# Designing a minibinder against TusC

The target is the sulfurtransferase complex subunit TusC, from Pseudomonadota.

Target sequence: MSTANTSAVTGSKPGQTAKTTVILFSQPPYDGQSSREAIDVMLSFAAYGQRVQPVFTGNGVFQLVKHQNPAKIGAKSPIKILSAPGLYGIEKVHIDRDSLLARGLTARDIFIDYDEVATSEISTLIHHADQVLIY

Starting binder sequence: GEELVATIAHKLGVIPVIRRTDDGRYILYDFDPDTGELTELLSYPASEYFRFLPEFMELFFRAVEERRRQ

Predicted structure:
């Protein structure tokens, strides 16, 4: 059923409603339980046929930062599932460029592949989404 | 108290809020943005978490469909 190629993010047809869900991660990391819960809700939306667009903004960008001790602390984070190839229905992570800049963070600090986006692009994604999950 | 787990804002105005209590219960609320009130729709202990999520999803999309028919 699913098509492998999607260049557009909105309203795709044919034969399938392109319902989209933006997941906005704006809070700093707290613990594994909260991260697990967010992932479970996200995966539930994907299981119900949503195209899920994870977006990290504000203090949420700290959820993606490499730890000073690289001994697997970041590697075991539930959020790392977002970097897995072939995760059906889950798009590549977007990170707000201004949020990174305001916090002195660069790509070297981030442990996941991502698309860096302008805040206006995030506003556009939110405006066109069928729903937004707020974390 | 309760910790916020998730807030979902649908473009048709369906706004579920999921919270977790100190003893681990998961509670689904419907948020009414006009009154500011939360109405409890579903509550499960943590041991039944895998029943909570599917029921939340079904209630959410049913509510969305009802709004769409208005």

All structures and binding effects below are computed predictions, not measurements.

## 1. Y49->E and M57->I

On the binder's helix, Y49 hydrogen-bonds to target D40, and M57 rests against target S44, F45 and Y48. Can we order Y49->E with M57->I without worrying about losing binding?

Result: No, predicted binding drops sharply. No reliable complex emerges. Glutamate may repel target D40, though either substitution could be responsible.

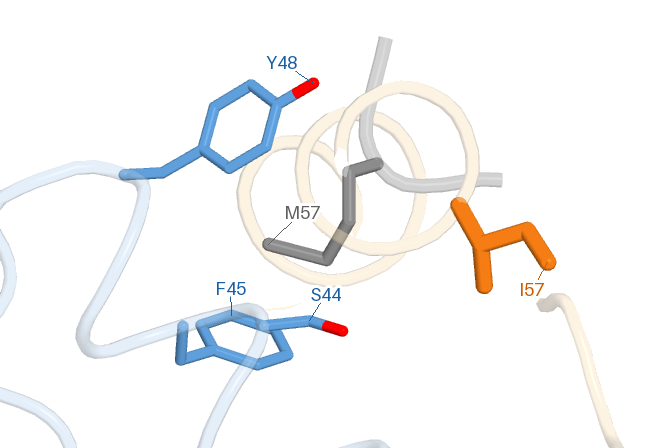
M57->I overlaid on the earlier pose by target S44, F45 and Y48, with the old side chain gray, the new orange and target residues blue. Throughout, dashed lines are the polar contacts of just the one model drawn; the text counts only contacts that most of the models share.

## 2. K11->M and R20->Q

Binder loop residue K11 forms a salt bridge with target D130, and R20, on the second strand, forms one with target E37. Say we engineer in K11->M and R20->Q: gain, loss or no real change?

Result: A large predicted loss. The candidate has no convincing placement, plausibly because neutral side chains cannot replace either salt bridge.

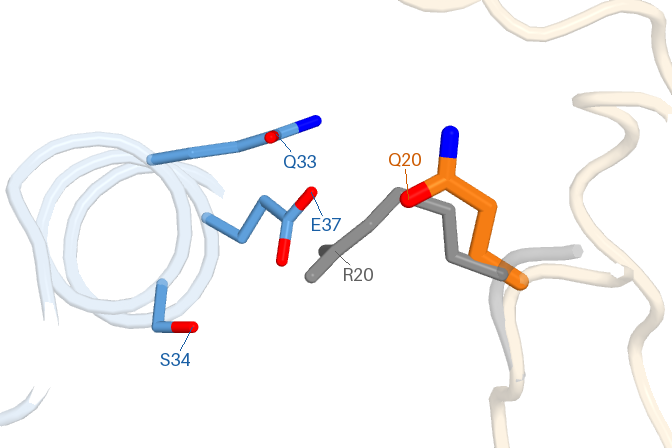
R20->Q overlaid near target Q33, S34 and E37.

## 3. A6->M and T7->I

On the binder's first strand, A6 touches target Y135, and T7 shares a backbone hydrogen bond with target I134. Is binding better after A6->M and T7->I, or not?

Result: Much better, the prediction says, and this candidate becomes the running best. M6 reaches target A38, V41 and L133 as well as Y135. I7 keeps the backbone bond, while binder I8 loses contact with target F45. Methionine seems to fill hydrophobic space that alanine leaves empty, but the gain belongs to the pair.

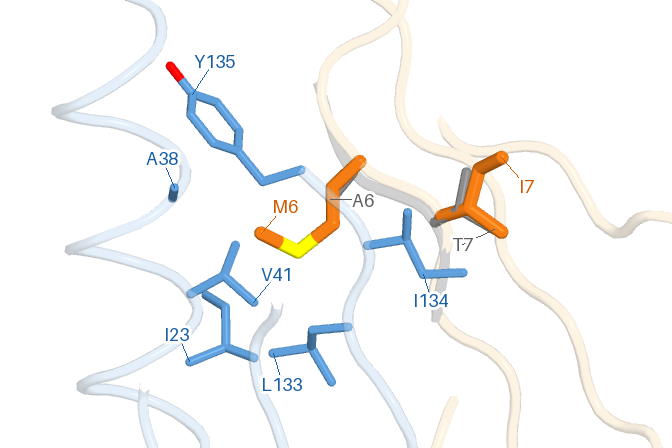
A6->M and T7->I among target A38, V41, L133, I134 and Y135.

## 4. M6->K

Binder M6 now nestles among target A38, V41, L133 and Y135. Would M6->K be preferred over the running best?

Result: No, the running best is predicted to bind far better. The candidate finds no dependable fit. Lysine is similarly long, but burying its charge among nonpolar residues is probably costly.

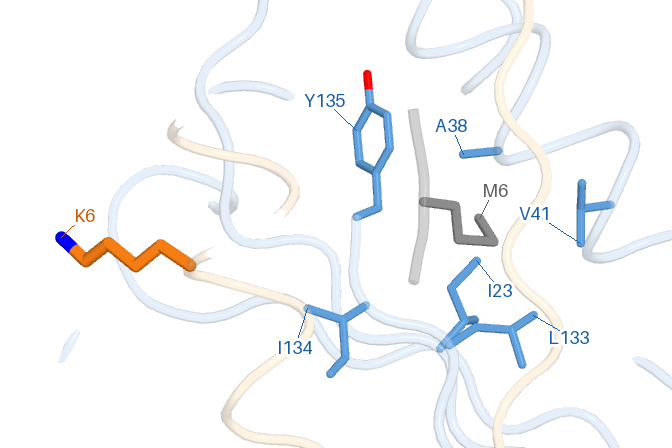
M6->K overlaid among target A38, V41, L133 and Y135.

## 5. F56->M

F56, on the binder's helix, lies against target F45. What happens to binding with F56->M?

Result: It is predicted to go up, making this the running best. M56 only grazes target V41, but binder I8 regains its contact with target F45. A flexible side chain may let its neighbors settle better than the rigid ring does.

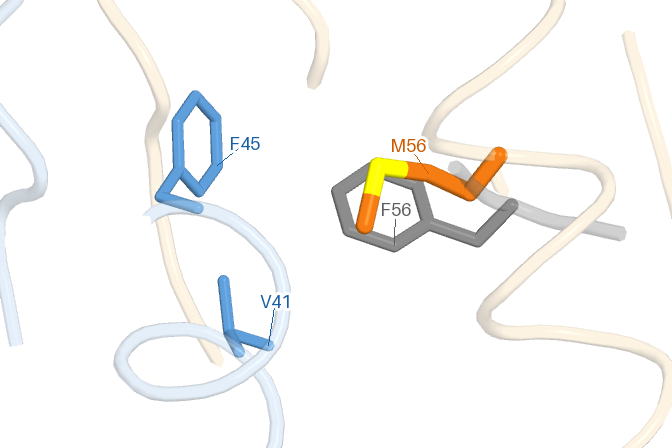
F56->M beside target V41 and F45.

## 6. V5->A and A9->E

On the binder's first strand, V5 touches target E37, and A9 pairs its backbone with target V132. Does V5->A with A9->E retain, exceed or fall short of the running best's binding?

Result: It falls far short in the prediction, with no trustworthy bound structure. Lost valine packing or a new charge near target V132 could each explain this.

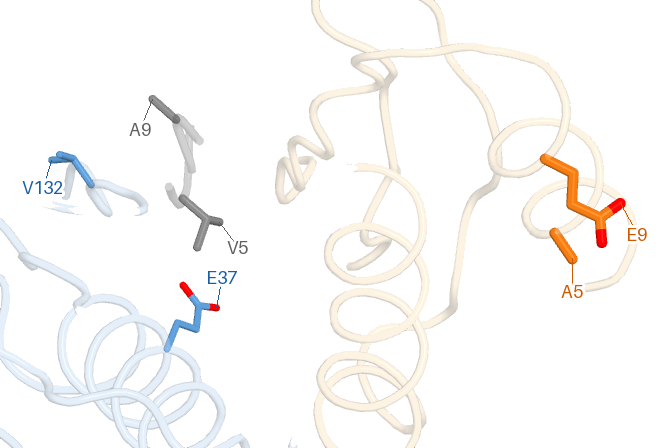
V5->A and A9->E overlaid near target E37 and V132.

## 7. K11->R and M57->I

Binder K11 holds target D130 through a backbone bond and a salt bridge, while M57 meets target S44, F45 and Y48. Can we order K11->R with M57->I and expect to keep binding?

Result: No, modelled binding falls steeply. R11 keeps the backbone bond and adds hydrogen bonds to the backbone of target H127 and A129, but the salt bridge disappears. I57 touches the same residues as methionine. The missing bridge may matter, as may isoleucine's poorer fit in a helix.

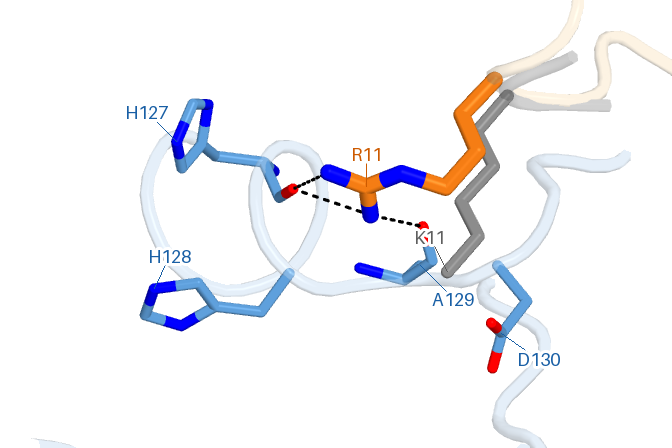
K11->R beside target H127, A129 and D130.

## 8. K11->H and M56->V

Binder K11 pairs its charge with target D130, and M56 brushes target V41. Suppose we introduce K11->H and M56->V: gain, loss or no real change?

Result: A heavy computed loss, leaving the binder's position uncertain. Short, mostly neutral histidine is probably a poor partner for aspartate, although valine could also unsettle the helix.

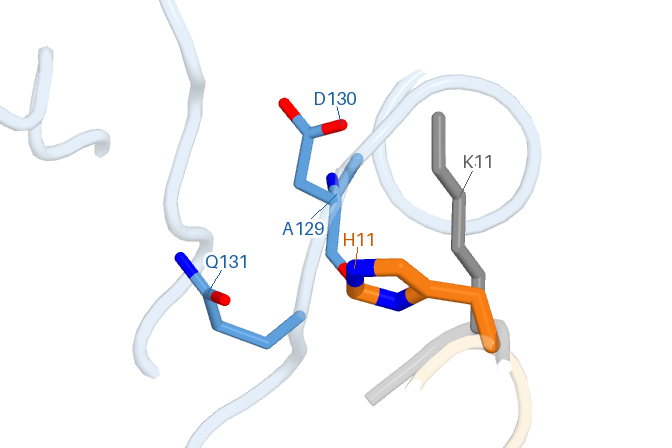
K11->H overlaid near target A129, D130 and Q131.

## 9. F50->Y

F50, on the binder's helix, has no consistent contact with the target. Is binding better after F50->Y?

Result: No, it is predicted to be much worse. Y50 lightly touches target D40, and the binder shifts on the target. The added hydroxyl may be hard to accommodate, but so faint a contact explains little.

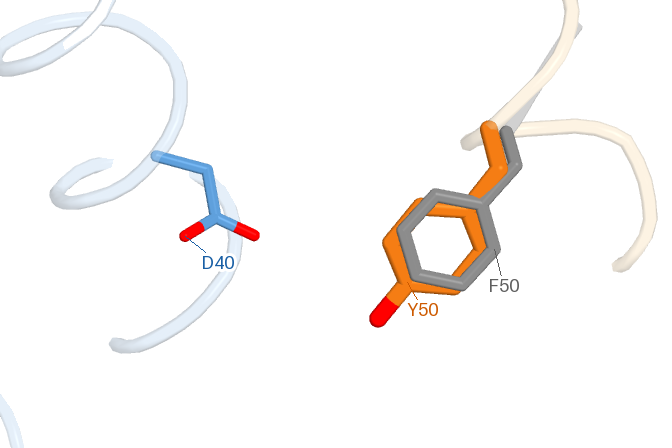
F50->Y near target D40, with the old binder laid onto the new pose.

## 10. P54->Q

P54 sits within the binder's helix and just reaches target Y48. Would P54->Q be the better choice for engaging the target?

Result: No, the prediction strongly favors the running best. The candidate's binding arrangement is unresolved. Proline's slight contact cannot account for that, so its influence on helix shape may be what counts.

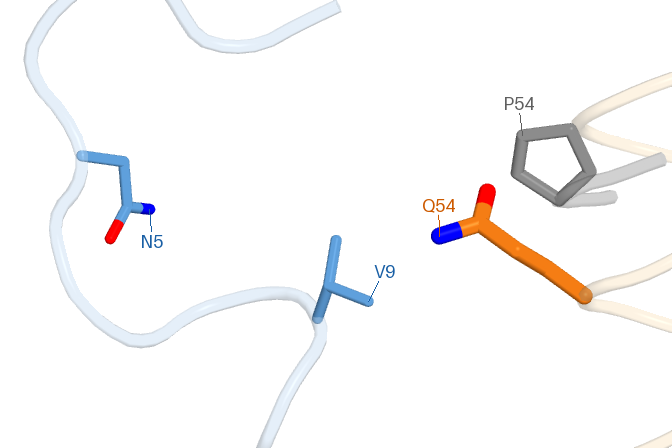
P54->Q with target N5 and V9.

## 11. M6->Q and E58->D

Binder M6 contacts target A38, V41 and L133, and E58, on the binder's helix, hydrogen-bonds to target Y48. What happens to binding with M6->Q and E58->D?

Result: It is expected to fall a long way, and no clear complex forms. Glutamine may be too polar for the patch, or aspartate too short to reach the tyrosine.

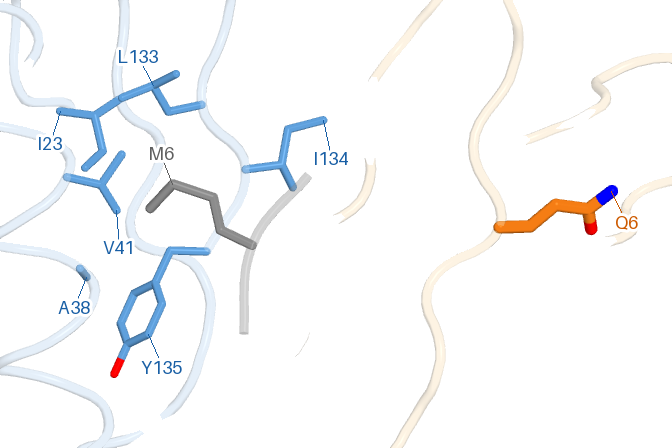
M6->Q overlaid among target A38, V41 and L133.

## 12. M6->L and I8->V

Along the binder's first strand, M6 meets target A38, V41 and L133, and I8 meets target F45 and L133. Does M6->L with I8->V match, exceed or trail the running best?

Result: It trails far behind in predicted binding, without a credible placement. Both replacements are hydrophobic, so leucine's branching or valine's shorter reach is a likelier cause than polarity.

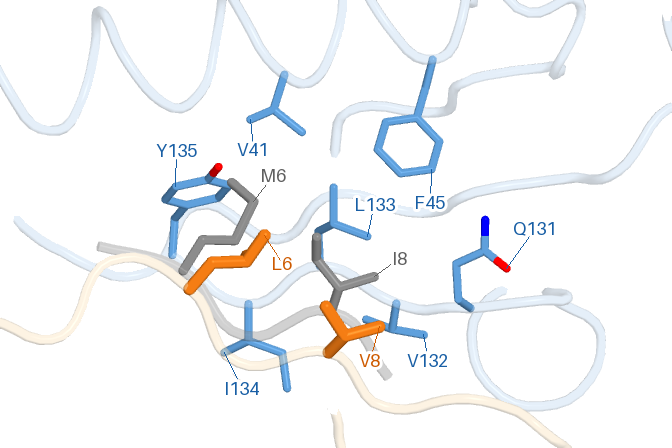
M6->L and I8->V near target V41, F45 and L133.

## 13. P54->E

Binder P54 makes only glancing contact with target Y48. Can we order P54->E without risking binding?

Result: No, computed binding drops greatly. E54 finds no lasting partner on the target. With glutamine also faring poorly, the likely common cause is losing proline's backbone constraint.

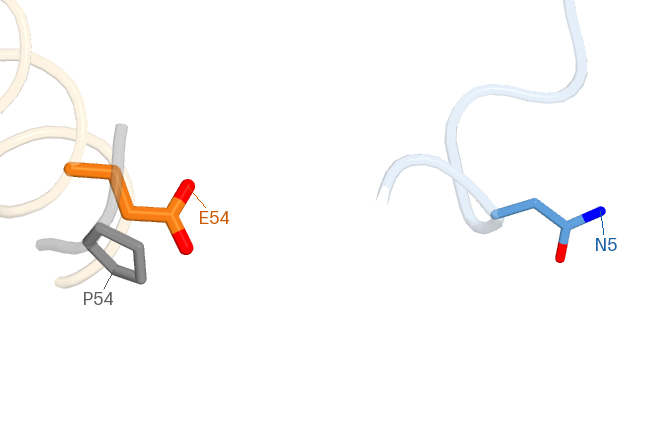
P54->E with target N5.

## 14. I7->Y

Binder I7 both leans on target I134 and bonds to its backbone. Say we build in I7->Y: gain, loss or little change?

Result: A large predicted loss, with no well-defined complex. Isoleucine's branched shape suits a strand, and tyrosine may be too bulky here.

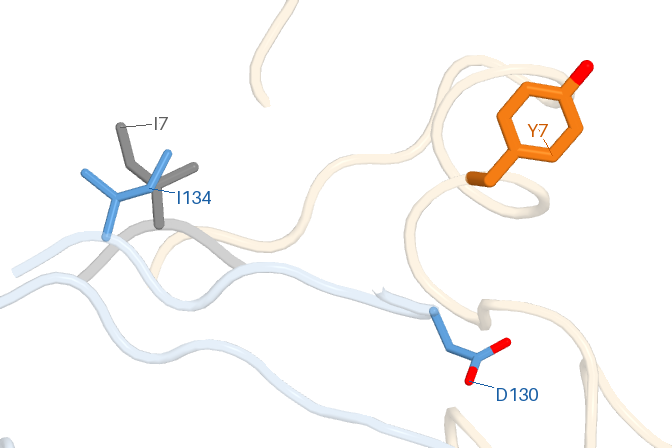
I7->Y overlaid near target D130 and I134.

## 15. F61->L

On the binder's helix, F61 presses against target F45 and Y48. Does F61->L improve binding, or not?

Result: It does not; modelled binding is far worse, and the candidate cannot be placed reliably. Leucine probably lacks the broad, flat face that suits these aromatic neighbors.

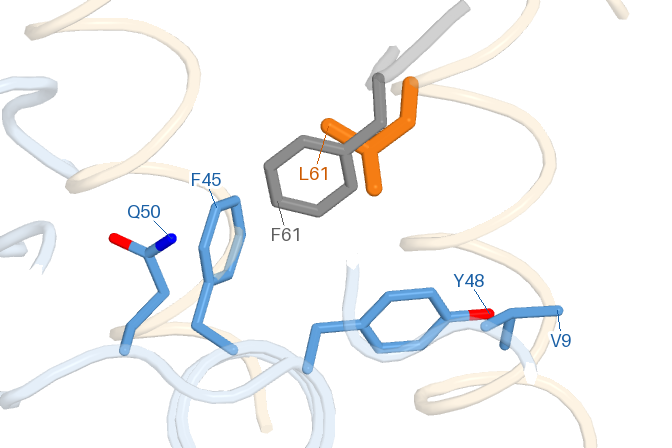
F61->L overlaid near target F45, Y48 and Q50.

## 16. A9->L

Binder A9 engages target V132 backbone to backbone. Would A9->L be preferred over the running best?

Result: No, the running best is expected to bind much better. No persuasive fit appears. Larger side chains may crowd the strand pairing, which would also fit the earlier candidate carrying A9->E.

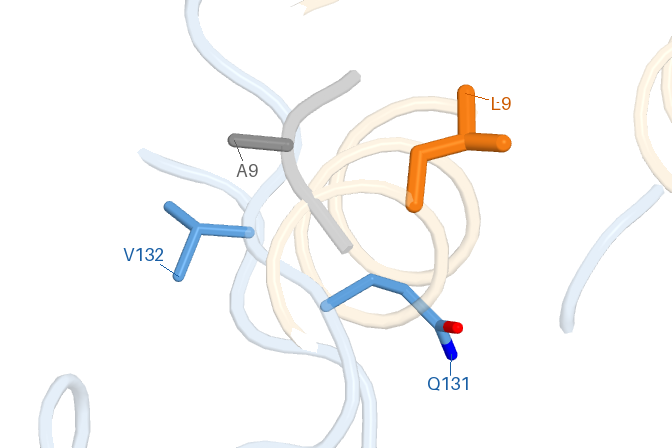
A9->L overlaid beside target Q131 and V132.

## 17. R20->S and F60->Y

Binder R20 touches target Q33 and pairs with target E37, while F60, on the helix, contacts target F45 and Q131. Where does binding go with R20->S and F60->Y?

Result: Sharply down in the prediction, leaving the contacts uncertain. Serine cannot form the salt bridge, and tyrosine's hydroxyl may disturb packing. Their effects cannot be separated here.

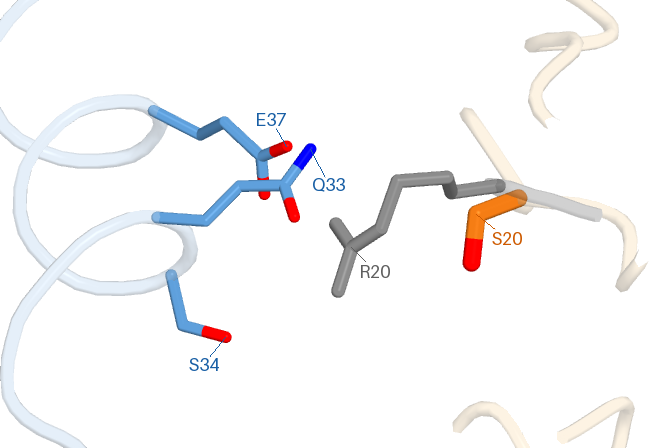
R20->S overlaid near target Q33, S34 and E37.

## 18. Y49->R

Binder Y49 lies against target D40 and hydrogen-bonds to it. Does Y49->R retain, exceed or fall short of the running best's binding?

Result: It is predicted to fall far short. Despite its complementary charge, R49 keeps no stable contact, and the binder moves. The site seems to favor tyrosine's ring and hydroxyl over a charge.

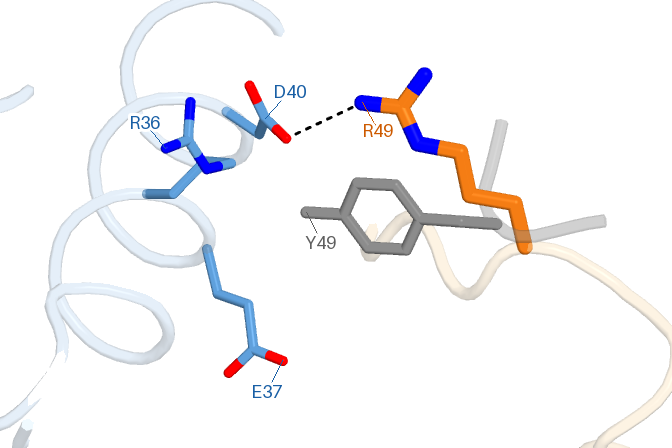
Y49->R near target R36, E37 and D40.

## 19. M6->I

Binder M6 extends toward target A38, V41 and L133. Can we order M6->I without fear of losing binding?

Result: No, predicted binding plunges, and no reliable arrangement is found. Isoleucine is also hydrophobic, so methionine's long, unbranched shape appears to matter.

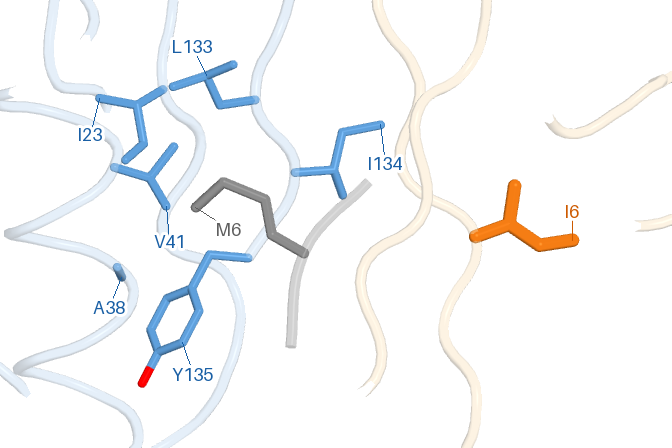
M6->I overlaid among target A38, V41 and L133.

## What TusC wants from a binder

The best design overall is candidate 5, which carries A6->M, T7->I and F56->M and is predicted to bind far better than the start.

Final sequence: GEELVMIIAHKLGVIPVIRRTDDGRYILYDFDPDTGELTELLSYPASEYFRFLPEMMELFFRAVEERRRQ

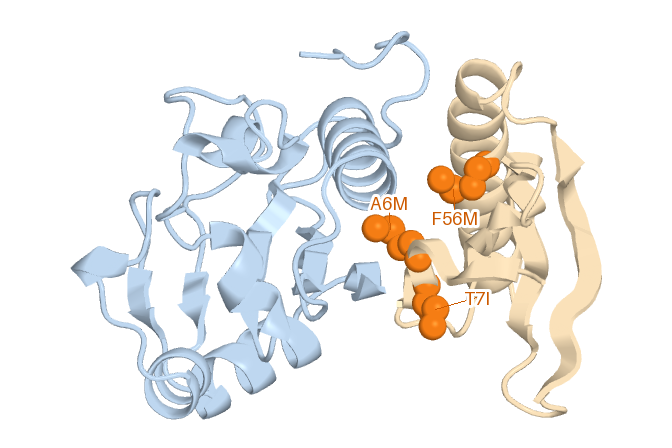
The final complex, with the target pale blue, the binder pale orange and the side chains that differ from the start as orange spheres.

The predictions favor a binder strand whose backbone pairs with target V132 and I134. That strand does best with long, flexible methionine at position 6, reaching target A38, V41 and L133, along with isoleucines at 7 and 8 and a small alanine at 9.

On the binder's helix, they favor hydrophobic M57, F60 and F61 around target F45 and Y48, and methionine over phenylalanine at 56. The target's acidic residues have polar partners: binder K11 for D130, binder R20 and Y26 for E37, and binder Y49 for D40. The evidence is weaker for binder positions 8, 11, 20, 57 and 60, which change only in pairs, and Y26 is untested.

The predictions argue against charge or branching at binder position 6, extra bulk at 7 or 9, and removing the rings at 49 or 61. They also favor leaving binder F50 and P54 alone, even though both have little contact with the target.